Side-chain substitutions in a minibinder against RlpA

Our target is a septal ring lytic transglycosylase of the RlpA family, from Solirubrobacterales.

Target sequence: MSRERGAVRVGQDASYAGRVAGAPRDLRVRLELRRDGRWRTVDRDVVSRGGRFHLEADVNRTGYALARVRVVNSSTVKGDSERVARVHGFRAAYASYYGPGLYGGALACGGRLSPGTIGVAHKTLPCGTRLTFRVGNRQVRARVIDRGPYVGGREFDLTSATRNALGFGDVGTVLVDR

Starting minibinder: FELSPEQKEKIRKAKKRFKKQIKEAIEMVLEDIEDQGMTKEQAVSAIEKLKIVIKRKPKDFVRELIRIVRGLN

Folding the sequences together gives this model.
């Protein structure tokens, strides 16, 4: 694959461009996503001169799906497939951070807050919910470890360590996959 | 100096928003304490997070009042 853009905002397309080496003209390829335990075709292409293809998936929800590119059987080529970057949909959410003045405090989901704690506070998501956050090109996996924020209009409070890993400021928009 | 009727209405709305923000923060913390089955230590820690609200919101409110008196948007 020469380009894989699987992580996008909801409302954008994930895109995959590549080349099948030695492909006959008119070789067919498919983009398939894993949904409900099955691989489903979401786009098709016919390779160009030189074996190049371009495939896209509409991203209509947060979360992720495994993705692969499959070559369709022909008289001269056996069908085969290759995993590609998963489709990973993100939405905007408002966040702030917390930590200074609160270290050592008990977290609502268990444990205590330390300067190195990776995690987030959320008003209603279950304790232990796994989330991926993005700011620009940076990405952090974090779990829901606490309740809050206790401010209207803000959905998440990032721990200081999570904020630092993302390069997030004091308050603003973050991308989240749920 | 006298506040205009427009300035008085803006101040009334700002005061209402400020009171609502503090009340809602307290209510949310108390609801979490009850609904989440918190230990005493967890409840104390959740209450301590109100320090952030109490520090920031009065400052925002005072700044808004000064802006209204100065005739700024």
């Amino acid at each position: 694959m020469s380009r894989e853009r699987g992580a996008v905002r909801v409302g954008q397309d994930a895109s995959y461009a590549g080349r099948v080496a030695g492909a006959p003209r008119d070789l067919r390829v498919r983009l398939e996503l894993r949904r409900d335990g099955r691989w489903r075709t979401v786009d098709r292409d016919v390779v160009s001169r030189g074996g190049r293809f371009h495939l896209e998936a509409d991203v209509n929800r947060t979360g992720y799906a495994l993705a692969r590119v499959r070559v369709v059987n022909s008289s001269t080529v056996k069908g085969d497939s290759e995993r590609v970057a998963r489709v990973h949909g993100f939405r905007a959410a408002y966040a702030s951070y917390y930590g200074p003045g609160l270290y050592g405090g008990a977290l609502a989901c268990g444990g205590r807050l330390s300067p190195g704690t990776i995690g987030v506070a959320h008003k209603t998501l279950p304790c232990g919910t796994r989330l991926t956050f993005r700011v620009g090109n940076r990405q952090v996996r974090a779990r829901v470890i606490d309740r809050g924020p206790y401010v209207g209009g803000r959905e998440f409070d990032l721990t200081s360590a999570t904020r630092n890993a993302l390069g997030f400021g004091d308050v603003g928009t973050v991308l989240v996959d749920r | 100096f006298e506040l205009s009727p427009e300035q008085k209405e803006k101040i009334r709305k700002a005061k209402k928003r400020f009171k609502k923000q503090i009340k809602e923060a307290i209510e949310m913390v108390l609801e979490d304490i009850e609904d989440q089955g918190m230990t005493k230590e967890q409840a104390v820690s959740a209450i301590e997070k109100l320090k952030i609200v109490i520090k920031r919101k009065p400052k925002d409110f005072v700044r808004e009042l000064i802006r209204i008196v100065r005739g700024l948007n």

Nothing here is measured: the structures are predicted, and each effect comes from comparing how the modelled interfaces score.

We begin with Q36->D, in the binder's first helix, where the glutamine rests against R147 in a target loop. The mutant is inferior by the score to the starting design, which remains our template, the best design so far. The model cannot place it with confidence. An acid beside an arginine sounds attractive, but aspartate may be too short to preserve the glutamine's packing.

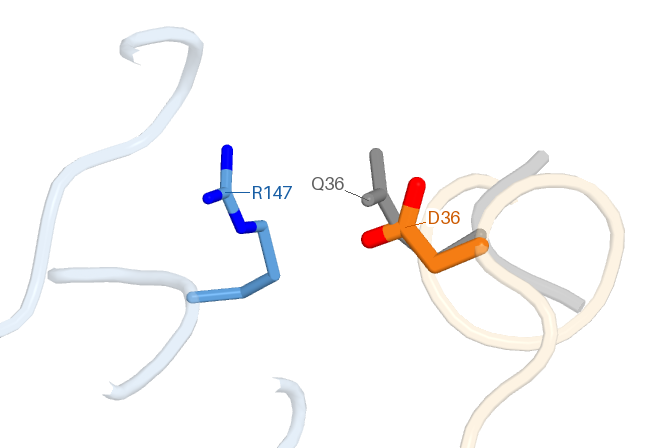
Q36->D is laid onto the template's pose near target R147, with the old side chain gray, the new one orange and the target blue. These views use one predicted model apiece and draw its polar contacts as dashes; the text follows the consensus of the predictions, so the two can differ.

Next comes E41->M + Q42->S + K49->R, in the second helix. E41 forms a salt bridge with target R112, and Q42 hydrogen-bonds to the target backbone at L107 and A108. K49 lies against the target's Y98, L102 and Y150, pairs with D146 and hydrogen-bonds to the R147 backbone. Predicted binding is weaker. No reliable pose emerges, and with so many polar contacts at stake we cannot single out one substitution.

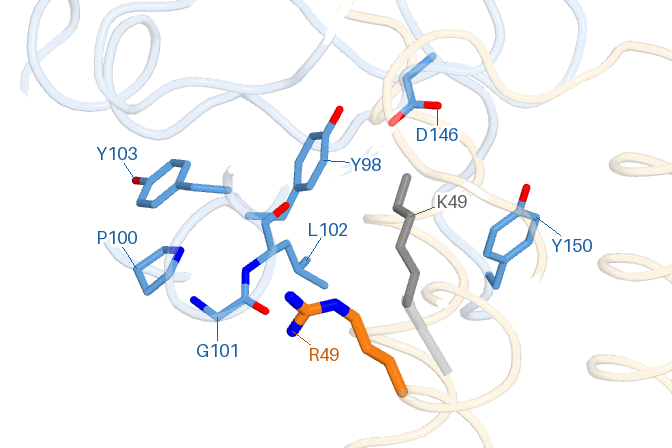
K49->R is overlaid on the template's pose among target residues including Y98, L102, D146 and Y150.

Now take Q36->N + M38->K. Q36 leans on target R147, while M38, in a binder loop, only grazes the target's A108 and R147. This pair underperforms in silico. Its placement is uncertain, though a lysine near the arginine could bring repulsion, and the shorter amide may also matter.

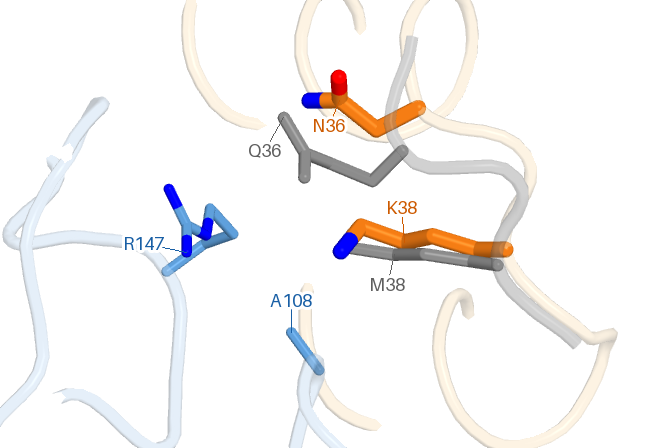
M38->K and Q36->N are shown with target A108 and R147.

M28->F + Q42->Y + S45->W brings in aromatic rings. M28, in the first helix, touches target Y150, and Q42 binds the target backbone. S45, in the second helix, sits against the target strand at G105 and A106, hydrogen-bonding to the A106 backbone. The score rates the mutant inferior. Without a trustworthy pose, we can only suspect crowding or the loss of hydrogen bonds.

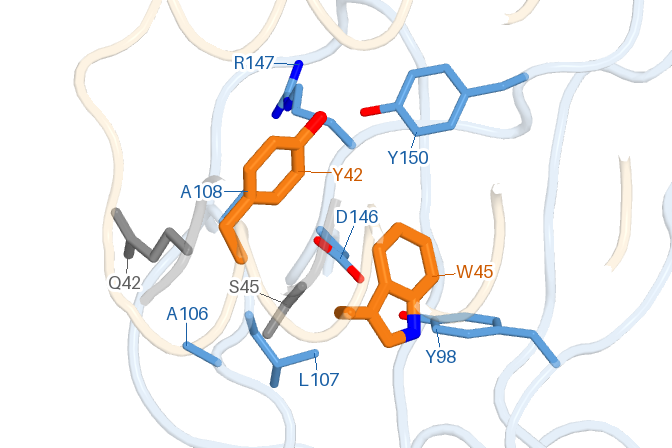
S45->W and Q42->Y are laid onto the template's pose near target A106, L107, A108 and Y150.

In Q36->W + E41->L + Q42->N, we replace the residues that meet the target's R147, its R112 and its L107 and A108 backbone, respectively. The prediction is for weaker binding. Again the pose is unresolved. Leucine cannot form a salt bridge and asparagine has less reach than glutamine, but the tryptophan could also be responsible.

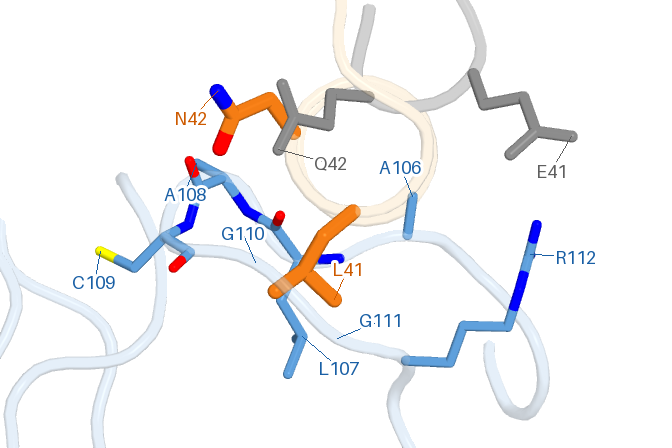
Q42->N and E41->L are superimposed on the template's pose beside the target stretch from A106 to R112.

Consider Q36->T + K49->Q + I52->L. Q36 contacts target R147, K49 pairs with target D146, and I52, further along the second helix, packs against target L102. In silico, the mutant underperforms, so we keep the starting template. The model offers no dependable arrangement. Losing the lysine's charge is a plausible cause, although it is not tested separately.

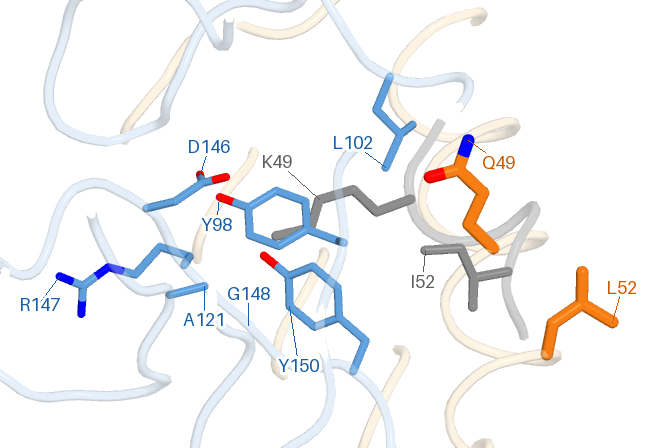
K49->Q and I52->L are laid onto the template's pose near target Y98, L102, D146 and Y150.

E41->K, on its own, reverses the charge of the residue that pairs with target R112. It is inferior by the score. There is no credible pose to inspect, but the likely explanation is simple: an attraction between opposite charges gives way to repulsion between like ones.

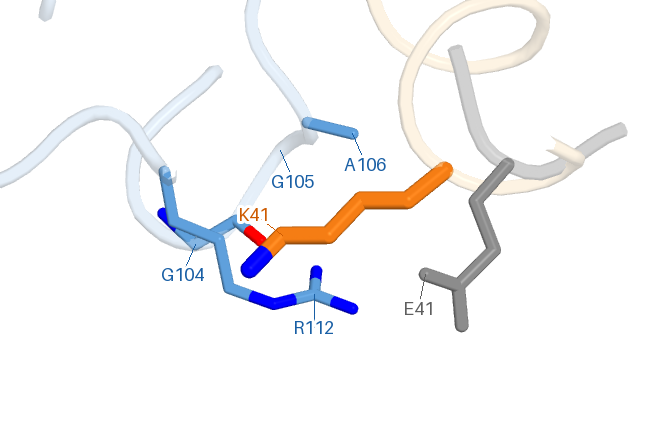
E41->K is overlaid on the template's pose with target G104, G105, A106 and R112.

We turn to R12->E + K57->L. R12, in the first helix, has no persistent contact with the target, and K57, in the second, just brushes target V151. Predicted binding is stronger, and this mutant becomes the template. Neither new side chain holds a steady contact, but binder V53 now packs against V151. The helix may settle differently against that loop, though we cannot say which substitution is responsible.

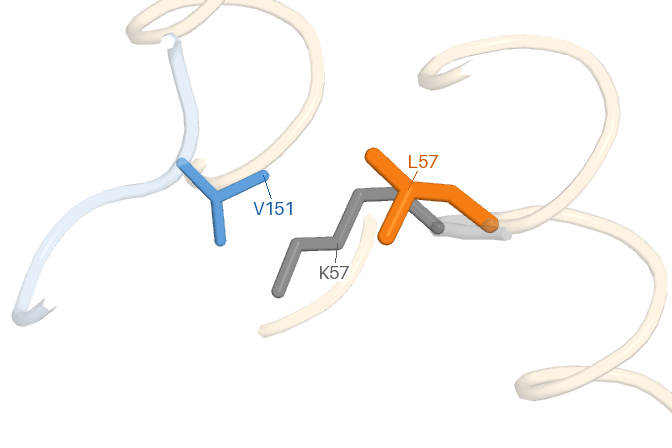
K57->L is shown with target V151.

On this template, M28 lies against the target's K123, Y150 and V151, and the next substitution is M28->I. The mutant underperforms in silico and is set aside. The model gives it no convincing position. Isoleucine is also hydrophobic, but it is shorter and branches near the backbone, so it probably cannot follow the surface as flexible methionine does.

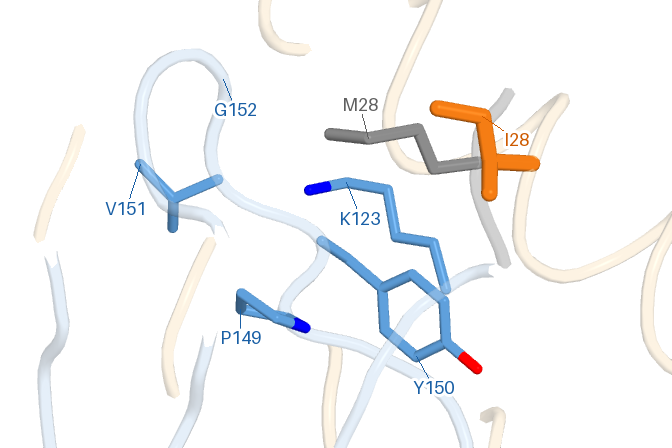
M28->I is shown with target K123 and the loop from P149 to G152.

Then we have Q21->D + V29->A + E48->K. In the first helix, Q21 makes no lasting contact and V29 touches target Y150. In the second, E48 scarcely reaches target L102. This combination is superior by the score, and all three substitutions are carried forward. A29 still touches Y150, K48 remains marginal, D21 has no steady partner, and binder S45 loses its packing against target G105. These contacts do not explain the gain.

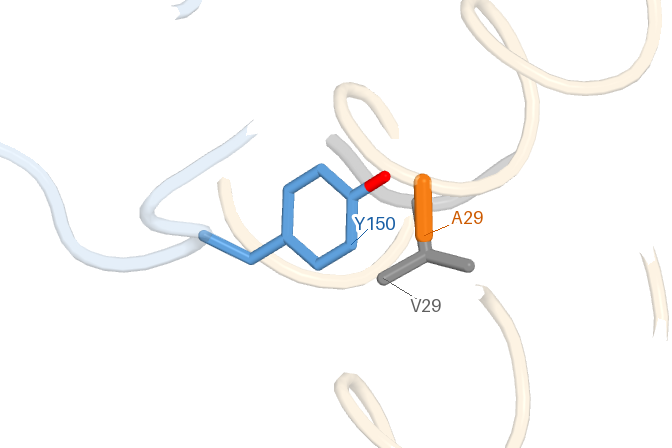
V29->A is shown beside target Y150.

Our next mutant is M38->F + R63->K. The loop methionine only skims target A108, and R63, in the second helix, has no stable target contact. It outperforms the template in silico and takes its place. F38 packs against the target's A108 and R147, while K63 also lacks a steady partner. A flat ring suits both a methyl group and the side of an arginine, so F38 is the likelier contributor, although the pair is only tested together.

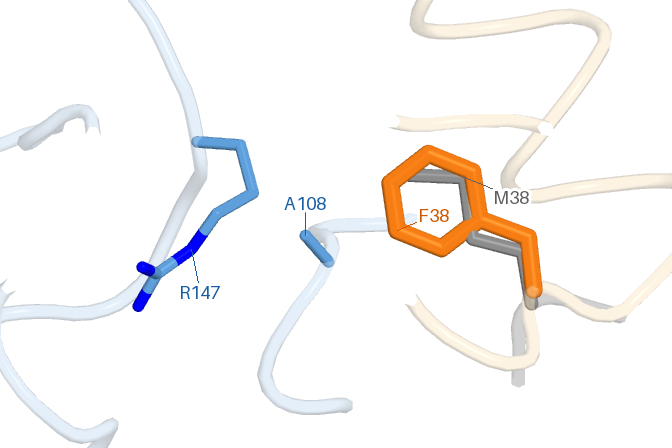
M38->F is shown with target A108 and R147.

E41->A + Q42->I puts nonpolar side chains in place of the partner of target R112 and the amide that binds the target's L107 and A108 backbone. Predicted binding is much weaker, and the template stands. No pose can be trusted here. Neither new side chain can form a salt bridge or hydrogen bond, so those target groups presumably go unsatisfied.

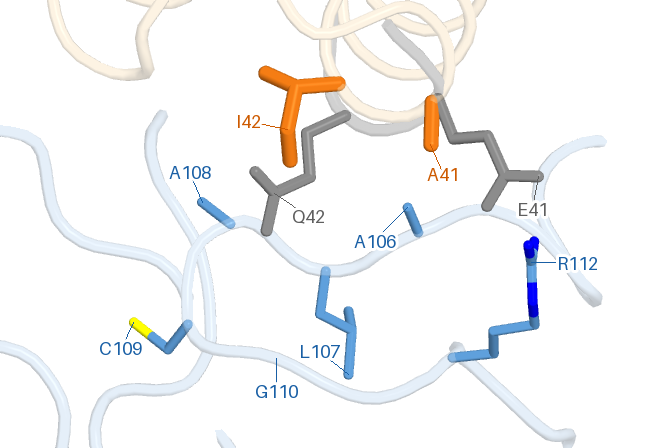
Q42->I and E41->A are shown with target residues including L107, A108 and R112.

With D32->N we exchange an acid for its amide in the first helix. D32 packs against the target's R147 and Y150 and hydrogen-bonds to the tyrosine. By the score, the mutant is far inferior. N32 still touches R147 but loses both the packing and the hydrogen bond with Y150, and a new hydrogen bond from binder Q36 to R147 does not compensate. The shapes are nearly identical, so charge probably matters: a carboxylate is a better acceptor for a tyrosine hydroxyl, and it complements the nearby arginine.

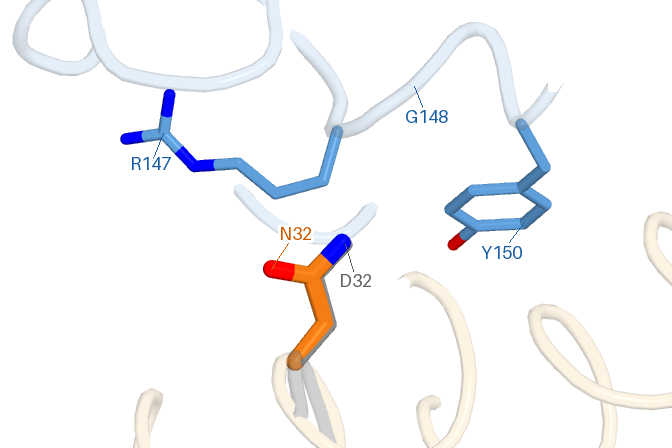
D32->N is shown with target R147, G148 and Y150.

Now S45->M, at a serine whose remaining contact is its hydrogen bond to the backbone of target A106. The model predicts stronger binding, and we adopt this as the template. The hydrogen bond is gone, but M45 spreads across the target's L102, G105, A106 and L113, and binder Q42 gains packing against A106. Covering this nonpolar patch seems to be worth more than the serine's bond. Methionine can bend to fit, which the tryptophan in the earlier combination may have been unable to do.

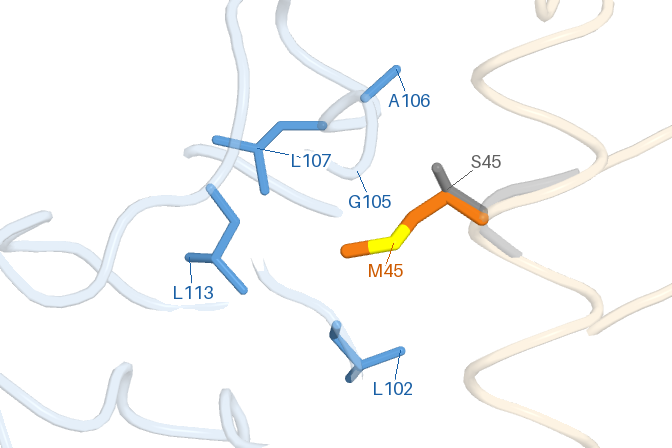
S45->M is shown with target L102, G105, A106, L107 and L113.

In Q36->N + I52->Y, the original residues rest on target R147 and target L102, respectively. The mutant underperforms in silico and is not kept. N36 still packs against R147, whereas Y52 finds no consistent contact. That points toward the lost L102 packing, without ruling out a cost from the asparagine.

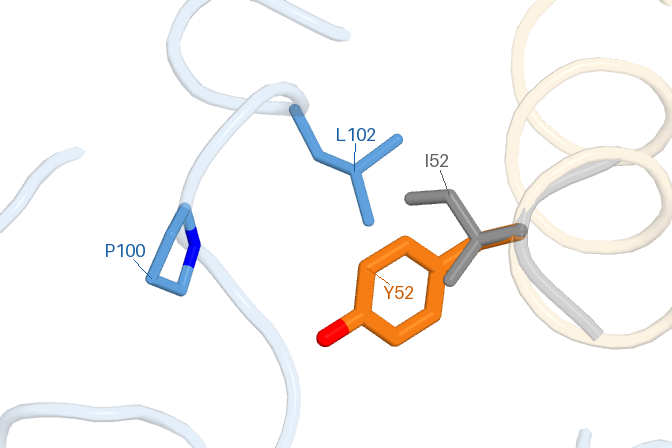
I52->Y is shown with target P100 and L102.

M28->I + I52->Y changes the methionine lying across the target's K123, Y150 and V151, along with the isoleucine on target L102. Predicted binding is weaker. I28 keeps only Y150, and Y52 merely grazes target P100. Binder L50 picks up Y150, but D32 loses its packing and hydrogen bond there, and V53 leaves V151. The disturbance seems to spread around the Y150 loop, consistent with the earlier result for M28->I alone.

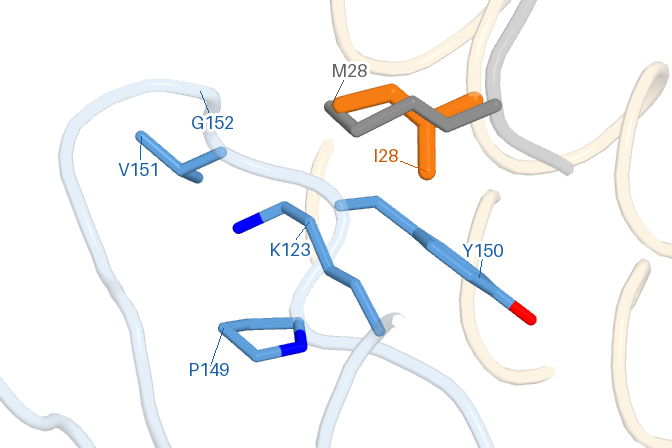
M28->I is shown beside target K123, P149, Y150, V151 and G152.

The best design overall is therefore the template that gained M45. It carries R12->E + Q21->D + V29->A + M38->F + S45->M + E48->K + K57->L + R63->K. It is far superior to the start by the score, and its interface is predicted with confidence.

Final minibinder: FELSPEQKEKIEKAKKRFKKDIKEAIEMALEDIEDQGFTKEQAVMAIKKLKIVIKRLPKDFVKELIRIVRGLN

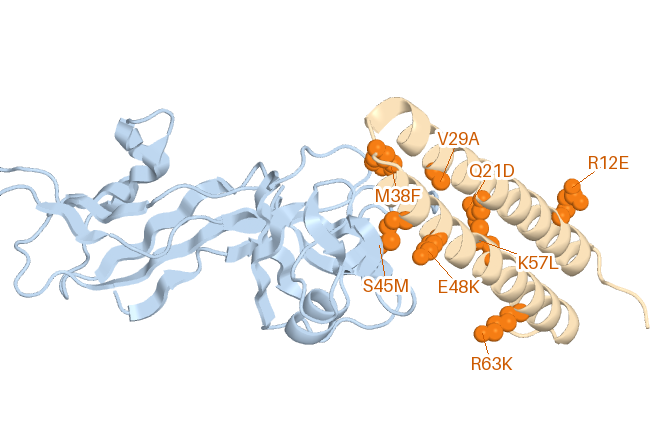
The whole final complex is shown with the target pale blue, the binder pale orange and the side chains that differ from the start as orange spheres.

So what does this target want? Around its Y150 loop, the predictions favor an acid at binder position 32 to hydrogen-bond with the tyrosine, and a long, flexible methionine at 28. Binder A29 and A46 also touch Y150, and V53 covers target V151. Against target R147, they favor glutamine at 36 and, less certainly, phenylalanine at 38.

Along the binder's second helix, they favor an acid at 41 for target R112 and methionine at 45 for the patch between target L102 and L113. They also support keeping Q42 for the target backbone, K49 for target D146 and its aromatic neighbors, and I52 for target L102, although those three are only changed in combinations.

The substitutions to avoid, on these predictions, are above all neutralizing D32 or making both 41 and 42 nonpolar. A positive charge at 41, isoleucine at 28, aspartate at 36 and probably tyrosine at 52 are also disfavored. The modelled interface does best when its charged pairs and the hydrogen bond to Y150 stay intact while nonpolar side chains fill the space beside them.